A binder for this site on UPF0102 protein UT91_C0001G0083, from the Parcubacteria group, has to solve a mixed chemical problem. Greasy side chains from a helix, a strand and nearby loops lie interspersed with aspartates and other polar groups. Covering the greasy parts releases water favorably, but burying a charge without giving it a partner is costly.

Target sequence: MLGQNKKIGKWGEQLAKDFLIKAGYQVIADNWTRKIGEIDLVAIKDNDIVFVEVKTRSTPFCGWGEEAVNHAKKKKISLLIDRYLLEEKKYQDFFPRFDIIIVELISLTPKFIHYENVLLT

Starting design, an 80-residue minibinder: MSRRDSSAAKSPFDLEIDAIVASGGLSDDEAYRLLSALLPRVVAAIAATSDEESRRILFRSHWRARIWILIYARRRRRRR

Predicted structure:
């Protein structure tokens, strides 16, 4: 089960990436990793730079969304976004936001729930 | 630029950030403290705003402030 969850999670991240591309985003980084953690996806569209947390679920569960990322994770994500923008100066004039994408693999066809502009406070 | 008017894309907090950063009379420690005090006000404004474009602009103000805080924090450490 744990080995399958890792593969399911990685597959969910690829599906989320493809979903964003079809929606007109340019994905500029995936699995962006520093000592304190990882950003799953970084994408741009127009003048927005979007930092994405991907959550893959294989069972029905209510309450995912902003609540799917706990306070400790949100704080870590905020620090990672700070680091990304400090390092990648060309995006500092973009409009940053944090999104959560839920990838549902319950049926044969993946379903996506895209929460935009999730507050990290 | 995109479809958004860049002259209309500033919040009042952006003006405060610009004033702090452009000031020649502030020490790095003073600038750090002023930006750190600004940040909770931006967070509160985001929470109070329902308009999508205003919220988008405030998010950028939020991250601009955070980046300058990090820049000044690094400058403070180099002066030790």
């Amino acid at each position: 089960m744990l080995g399958q969850n890792k593969k399911i999670g990685k597959w969910g991240e690829q599906l989320a990436k493809d979903f964003l591309i079809k929606a007109g985003y340019q994905v500029i980084a995936d699995n962006w990793t520093r000592k304190i953690g990882e950003i799953d996806l970084v994408a741009i569209k127009d003048n927005d730079i979007v930092f994405v947390e991907v959550k893959t679920r294989s069972t029905p569960f209510c309450g995912w969304g902003e609540e799917a990322v706990n306070h400790a994770k949100k704080k870590k994500i905020s620090l990672l976004i700070d680091r990304y923008l400090l390092e990648e100066k060309k995006y500092q004039d973009f409009f940053p936001r944090f999104d959560i994408i839920i990838v549902e693999l319950i049926s044969l066809t993946p379903k996506f729930i895209h929460y935009e502009n999730v507050l990290l406070t | 630029m995109s479809r958004r008017d860049s002259s209309a894309a500033k919040s009042p907090f952006d003006l405060e950030i610009d004033a702090i950063v452009a000031s020649g009379g502030l020490s790095d420690d003073e600038a750090y403290r002023l930006l750190s005090a600004l940040l909770p006000r931006v967070v509160a404004a985001i929470a109070a705003t329902s308009d999508e474009e205003s919220r988008r602009i405030l998010f950028r103000s939020h991250w601009r402030a955070r980046i300058w805080i990090l820049i000044y924090a690094r400058r403070r450490r180099r002066r030790r």

All structures and binding effects here are model predictions, and experiments might show something different. The binder faces the target mainly with its third helix. Each candidate is made from the running best, initially the starting design, and compared with it.

## Candidate 1: position 67

The binder's Ile67, in the third helix, rests against the target's Leu85 and Gln92. Going by predicted binding, would I regret ordering Ile67Ala?

Probably; predicted binding gets worse, and the starting design stays. The candidate has no reliable bound position. Alanine's lone methyl group is likely too small to cover the surface that isoleucine covers.

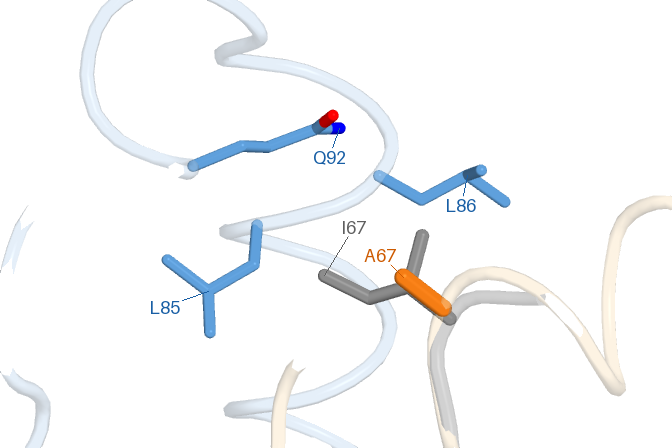
Ile67Ala, laid onto the earlier design's pose, with the old side chain gray, the new one orange, and target residues Leu85, Leu86 and Gln92 blue. The close-ups each come from a single predicted structure, whose polar contacts are dashed; the text goes by what most predictions agree on, which may be fewer bonds.

## Candidate 2: position 67

Would Ile67Val, at the same contact with the target's Leu85 and Gln92, be a predicted gain or loss for binding?

A predicted gain, and this becomes the running best. Val67 keeps the target's Leu85 and touches Leu86 in place of Gln92. Valine is branched and nonpolar like isoleucine but one carbon smaller, which may let it settle more neatly against the leucines.

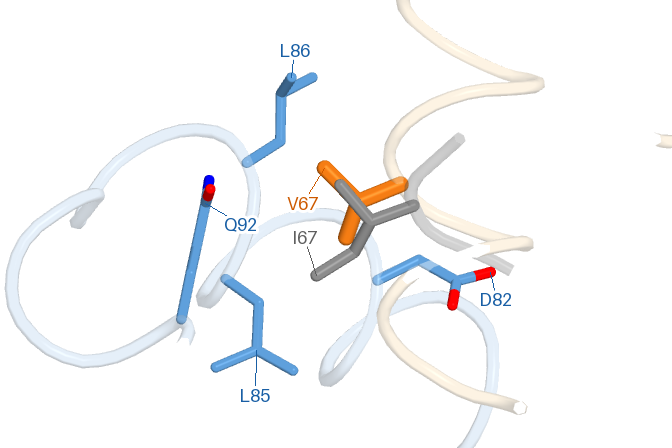
Ile67Val beside the target's Asp82, Leu85, Leu86 and Gln92.

## Candidate 3: positions 56 and 60

Earlier in the same helix, Arg56 forms a salt bridge with the target's Asp48 and leans on Phe95. The binder's Arg60 hydrogen-bonds to the target's backbone at Asp93 and lies against Asp93, Phe95 and Pro96. If we make Arg56Met + Arg60Leu, should we expect to lose affinity?

Yes, predicted affinity falls steeply, so both arginines stay. No dependable complex emerges. The replacements are greasy but can supply neither the salt bridge nor the hydrogen bond, a plausible cause, though this pair cannot divide the blame.

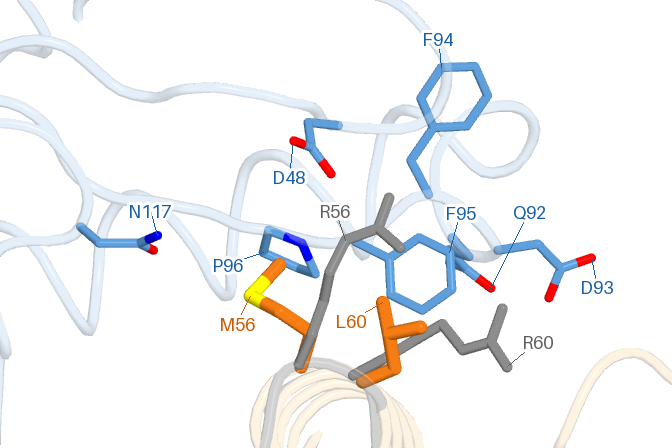
Arg56Met + Arg60Leu, laid onto the earlier pose, near the target's Asp48, Asp93, Phe95 and Pro96.

## Candidate 4: position 56

Arg56Lys replaces the arginine that meets the target's Asp48 and Phe95 with another positive residue. Is that a gain or a loss for modelled binding?

A large predicted loss, and Arg56 is retained. The binder's placement becomes uncertain. Charge alone seems insufficient: arginine's longer reach and flat guanidinium group may be needed to engage the carboxylate while lying against the aromatic ring.

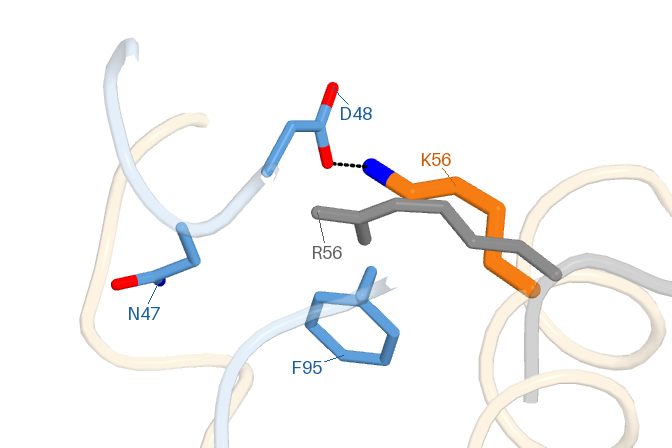
Arg56Lys with the target's Asn47, Asp48 and Phe95.

## Candidate 5: position 67

The binder's Val67 sits against the target's Leu85 and Leu86. If we make Val67Phe, do we lose predicted affinity?

Yes, computed affinity drops sharply, and valine stays. The model cannot place this candidate with confidence. The ring is probably too bulky; together with alanine and isoleucine, it suggests a space that suits something of about valine's size.

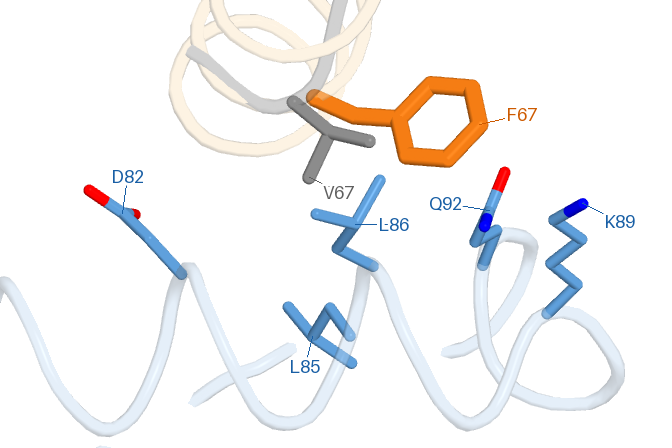
Val67Phe among the target's Asp82, Leu85, Leu86, Lys89 and Gln92.

## Candidate 6: positions 60 and 63

The binder's Trp63, midway along the contact helix, touches the target's Ser78, Ile81, Asp82, Leu85 and Pro96, while its Arg60 meets the target's Asp93, Phe95 and Pro96. Is Arg60Val + Trp63Thr an order I'd regret?

Probably; modelled binding gets worse, and neither mutation is kept. On the target, Val60 reaches only Phe95 and Thr63 only Pro96. The binder shifts, bringing its Lys10 and Asp14 onto the target's Phe95 and its Phe59 onto Leu120. Meanwhile Arg56 loses the target's Asp48 and Phe95, and Val67 loses Leu86. Shrinking both side chains likely removes support that the new contacts cannot replace.

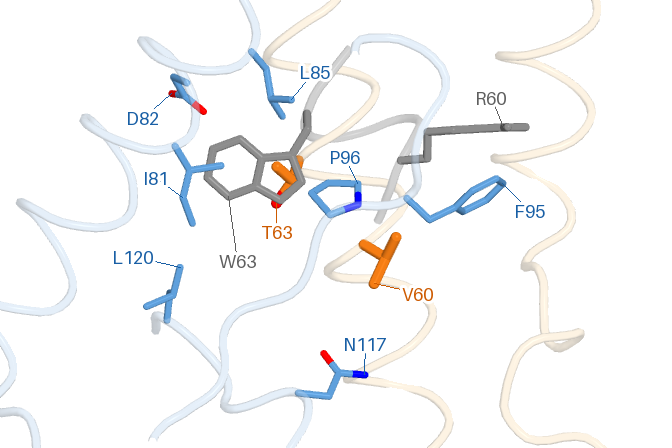
Arg60Val + Trp63Thr with target residues including Ile81, Asp82, Leu85, Phe95 and Pro96.

## Candidate 7: positions 5 and 70

Asp5, in the binder's N-terminal loop, has no lasting target contact, and Leu70, in its third helix, touches the target's Asp82 and Leu86. Would Asp5Glu + Leu70Pro be a gain or a loss?

A large loss in predicted binding, so the pair is dropped. No trustworthy bound arrangement is found. Proline is the likelier culprit because it lacks the backbone hydrogen-bond donor that a helix uses, but neither mutation is tested alone.

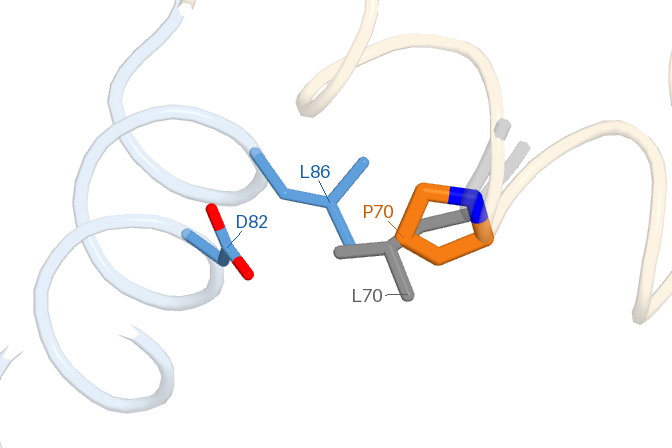
Leu70Pro, laid onto the earlier pose, beside the target's Asp82 and Leu86.

## Candidate 8: positions 66 and 67

The binder's Arg66 lies against the target's Asp82 and forms a salt bridge with it, while neighboring Val67 meets the target's Leu85 and Leu86. If we make Arg66Lys + Val67Asp, is affinity expected to fall?

Yes, it is predicted to fall a long way, and the running best stands. How this candidate would dock is unclear. Aspartate puts a negative charge against leucines and near the target's Asp82, and lysine may bridge less well; either or both could be responsible.

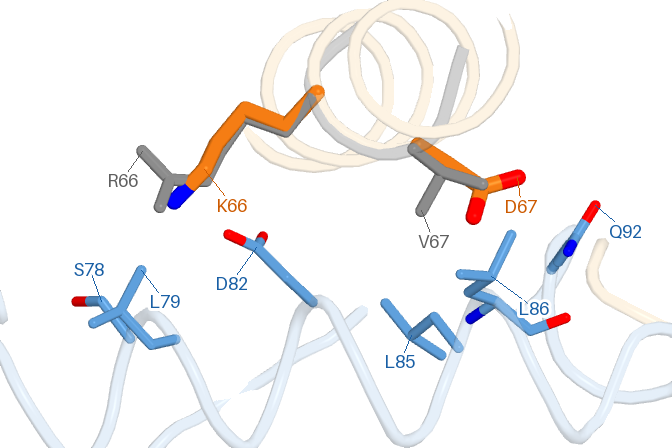
Arg66Lys + Val67Asp, laid onto the earlier pose, near the target's Asp82, Leu85 and Leu86.

## Candidate 9: position 2

Ser2, near the tip of the binder's N-terminal loop, makes no consistent contact with the target. Would I regret ordering Ser2Gly?

Not really; predicted binding is about the same, and the running best keeps serine. Glycine finds no steady partner either, so the added flexibility probably falls outside the interface.

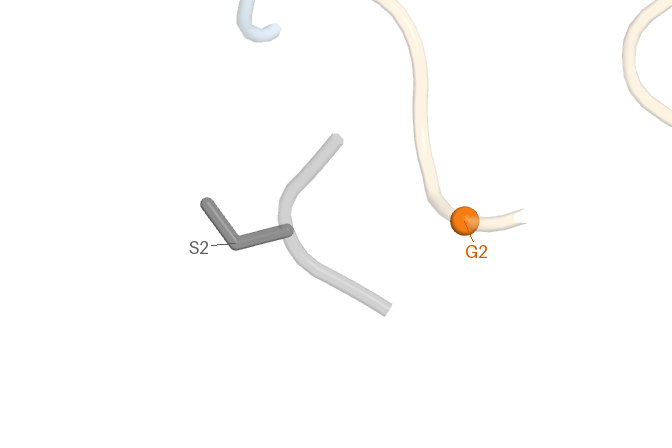
Ser2Gly, with the old binder laid onto the new pose and no target residue close enough to draw.

## Candidate 10: position 2

Would Ser2Ala, which removes the hydroxyl from that same unengaged serine, be a gain or a loss?

Neither one, as computed binding is essentially level, and the mutation is not carried forward. Alanine also makes no lasting contact, which supports the view that this position contributes little.

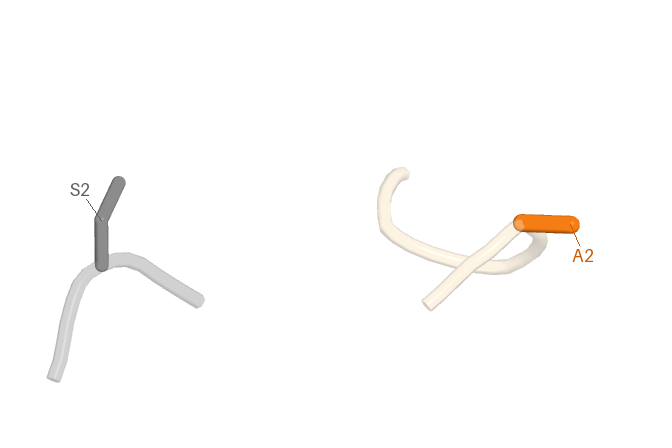
Ser2Ala, with the old binder laid onto the new pose and the target too distant to be drawn.

## Candidate 11: position 60

The binder's Arg60 donates a hydrogen bond to the target's Asp93 backbone and runs alongside Phe95 and Pro96. If we make Arg60Tyr, do we lose modelled affinity?

Yes, modelled affinity falls heavily, and Arg60 remains. The prediction settles on no convincing binding geometry. Tyrosine can donate a hydrogen bond too, but its rigid, uncharged ring probably cannot follow arginine's path to the backbone.

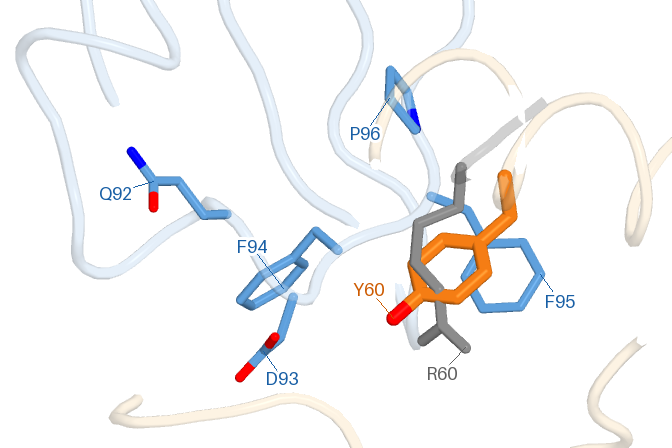
Arg60Tyr beside the target's Gln92, Asp93, Phe94, Phe95 and Pro96.

## Candidate 12: position 60

Arg60Leu changes the same contact with the target's Asp93, Phe95 and Pro96, this time with the binder's Arg56 in place. Is it something I'd regret ordering?

Probably; predicted binding gets much worse, and the mutation is discarded. Again the bound position is unresolved. Since leucine and tyrosine both fare badly, nonpolar contact seems a poor substitute for arginine's combination of length, charge and hydrogen bonding.

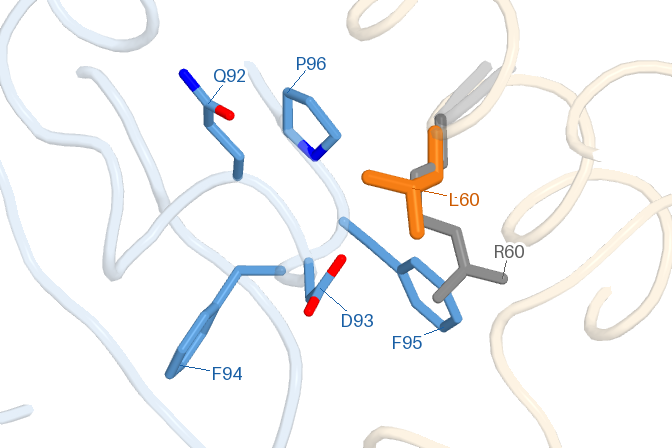
Arg60Leu against the target's stretch from Gln92 to Pro96.

## Candidate 13: position 66

The binder's Arg66 pairs with the target's Asp82. Would Arg66Tyr be a gain or a loss for predicted binding?

A large predicted loss, so Arg66 stays. The modelled complex is too uncertain to read contacts from. Neutral tyrosine cannot form the salt bridge, which may leave the target's aspartate partly covered without a countercharge.

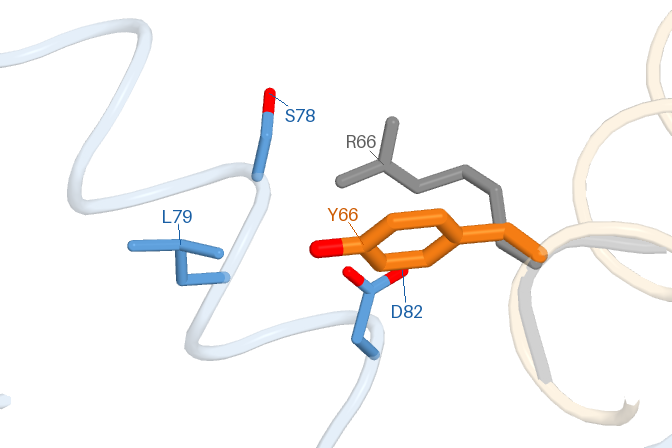
Arg66Tyr, laid onto the earlier pose, with the target's Ser78, Leu79 and Asp82.

## Candidate 14: positions 56 and 60

The binder's Arg56 and Arg60 both touch the target's Phe95 and bond, respectively, to its Asp48 and its Asp93 backbone. If we make Arg56Glu + Arg60Tyr, does computed affinity fall?

Yes, the predicted fall is severe, and neither mutation is adopted. The binder cannot be positioned reliably. Glutamate would be expected to repel the target's Asp48, but Arg60Tyr alone already gives a large loss, so glutamate's share is unknown.

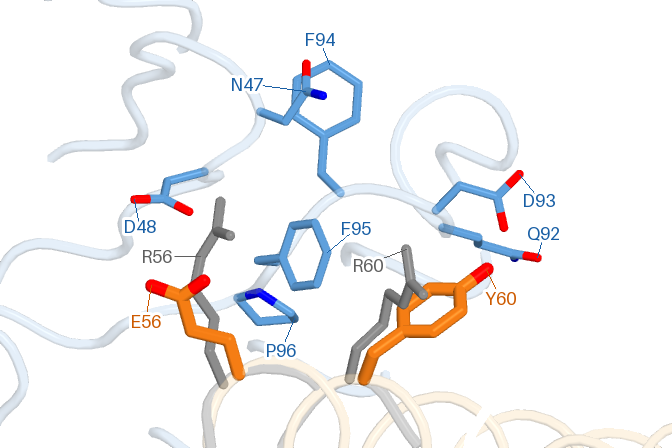
Arg56Glu + Arg60Tyr, laid onto the earlier pose, near the target's Asp48, Asp93, Phe95 and Pro96.

## Candidate 15: position 7

Ser7, in the binder's N-terminal loop, only grazes the target's Phe95. Would I regret ordering Ser7Gly?

Not really; expected binding hardly changes, and the running best stays as it is. Gly7 brushes the target's Asn47 instead, and trading one marginal contact for another presumably counts for little.

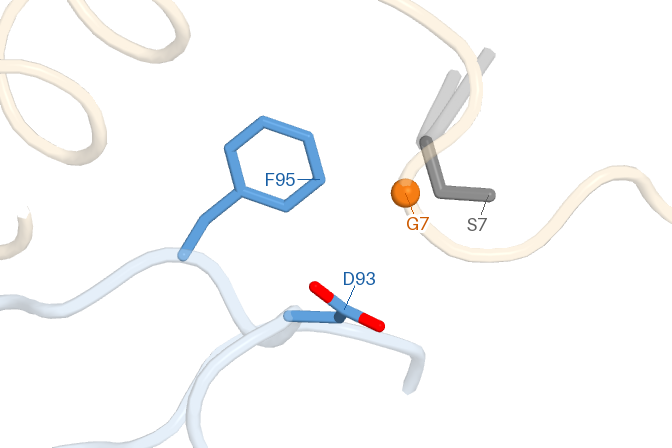
Ser7Gly with the target's Asp93 and Phe95.

## Candidate 16: position 71

Ile71, late in the binder's third helix, rests on the target's Leu86. Would Ile71Leu be a gain or a loss?

A loss in modelled binding, so isoleucine is kept. Leu71 still touches the target's Leu86, and the contacts do not explain the difference. Moving the side chain's branch point may subtly alter the fit.

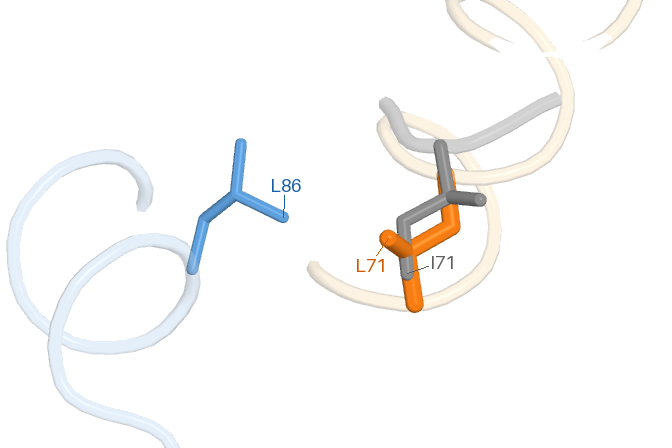
Ile71Leu next to the target's Leu86.

## Candidate 17: position 63

The binder's Trp63 lies among the target's Ser78, Ile81, Asp82, Leu85 and Pro96. If we make Trp63Phe, do we lose predicted affinity?

No, predicted affinity rises greatly, making this the running best. Phe63 keeps the same neighbors, while the binder's Arg60 gains contact with the target's Phe94 and its His62 with the target's Thr121. The smaller ring may fill the same patch while letting the helix sit closer.

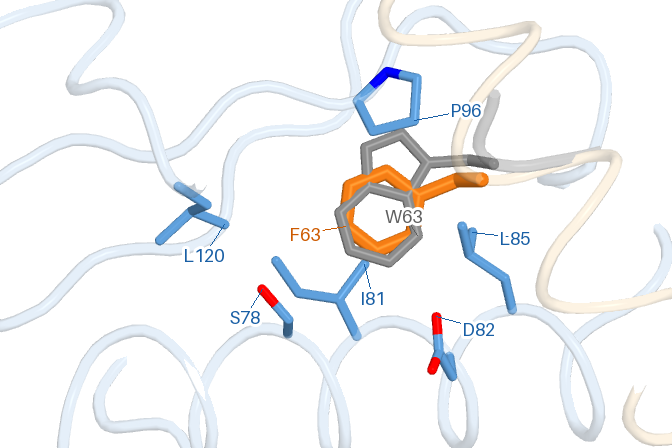
Trp63Phe among the target's Ser78, Ile81, Asp82, Leu85, Pro96 and Leu120.

## Candidate 18: positions 7 and 62

The binder's loop residue Ser7 now skims the target's Asn47 and Phe95, and its helical His62 touches the target's Thr121. Is Ser7Phe + His62Tyr something I'd regret ordering?

No, it improves predicted binding, and both mutations enter the running best. Phe7 lies against the target's Asn47, Asp93 and Phe94, Tyr62 keeps the contact with Thr121, and the binder's Val67 also reaches the target's Asp82. The new ring in the loop plausibly widens the interface, but neither mutation can be credited separately.

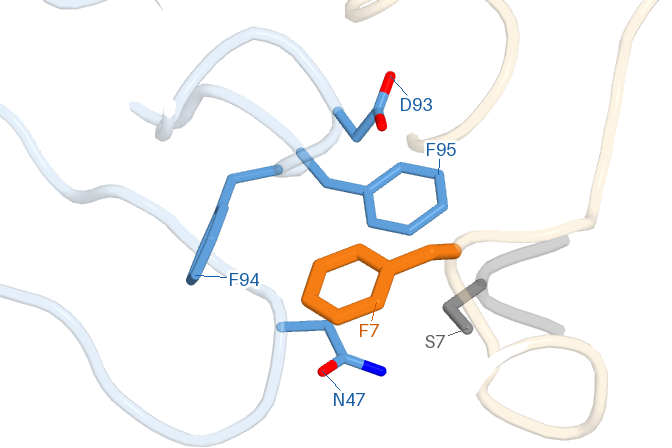
Ser7Phe with the target's Asn47, Asp93, Phe94 and Phe95.

## The best design and what the target favors

Candidate 18 is the best overall. It carries Ser7Phe + His62Tyr + Trp63Phe + Ile67Val, has a confidently modelled interface, and is predicted to bind far better than the starting design.

Final sequence: MSRRDSFAAKSPFDLEIDAIVASGGLSDDEAYRLLSALLPRVVAAIAATSDEESRRILFRSYFRARVWILIYARRRRRRR

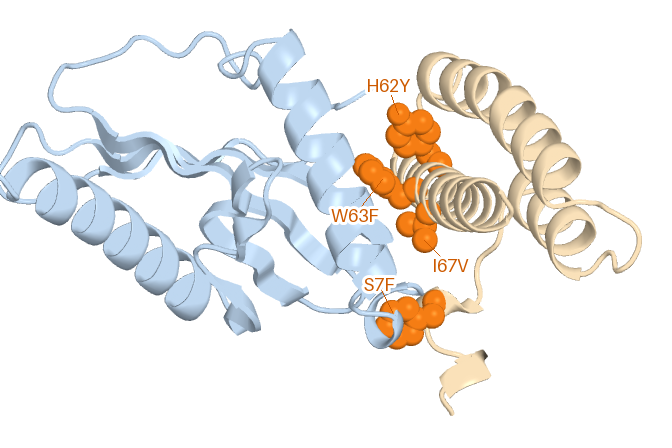
The whole final complex, with the target pale blue, the binder pale orange, and side chains that differ from the start as orange spheres.

The predictions favor a helix with a nonpolar center of carefully matched size. At binder position 63, phenylalanine suits the patch around the target's Ile81, Leu85 and Pro96 much better than tryptophan does. At position 67, valine is preferred against the target's Leu85 and Leu86, ahead of both smaller and larger side chains. The binder's Leu70 and Ile71 also cover that Leu86, with isoleucine favored over leucine at 71.

Around this center, the predictions favor arginine at binder positions 56, 60 and 66, paired respectively with the target's Asp48, Asp93 backbone and Asp82. At the edges, aromatic residues at binder positions 7 and 62 are favored as a pair, while position 2 appears indifferent among the small residues tried.

The changes to avoid, on these predictions, are replacing any of those arginines (even with lysine at 56), shrinking positions 60 and 63 together, and putting alanine or a bulky ring at 67. A negative charge at 67 and a proline within the contact helix also look unfavorable, although each appears only alongside another mutation.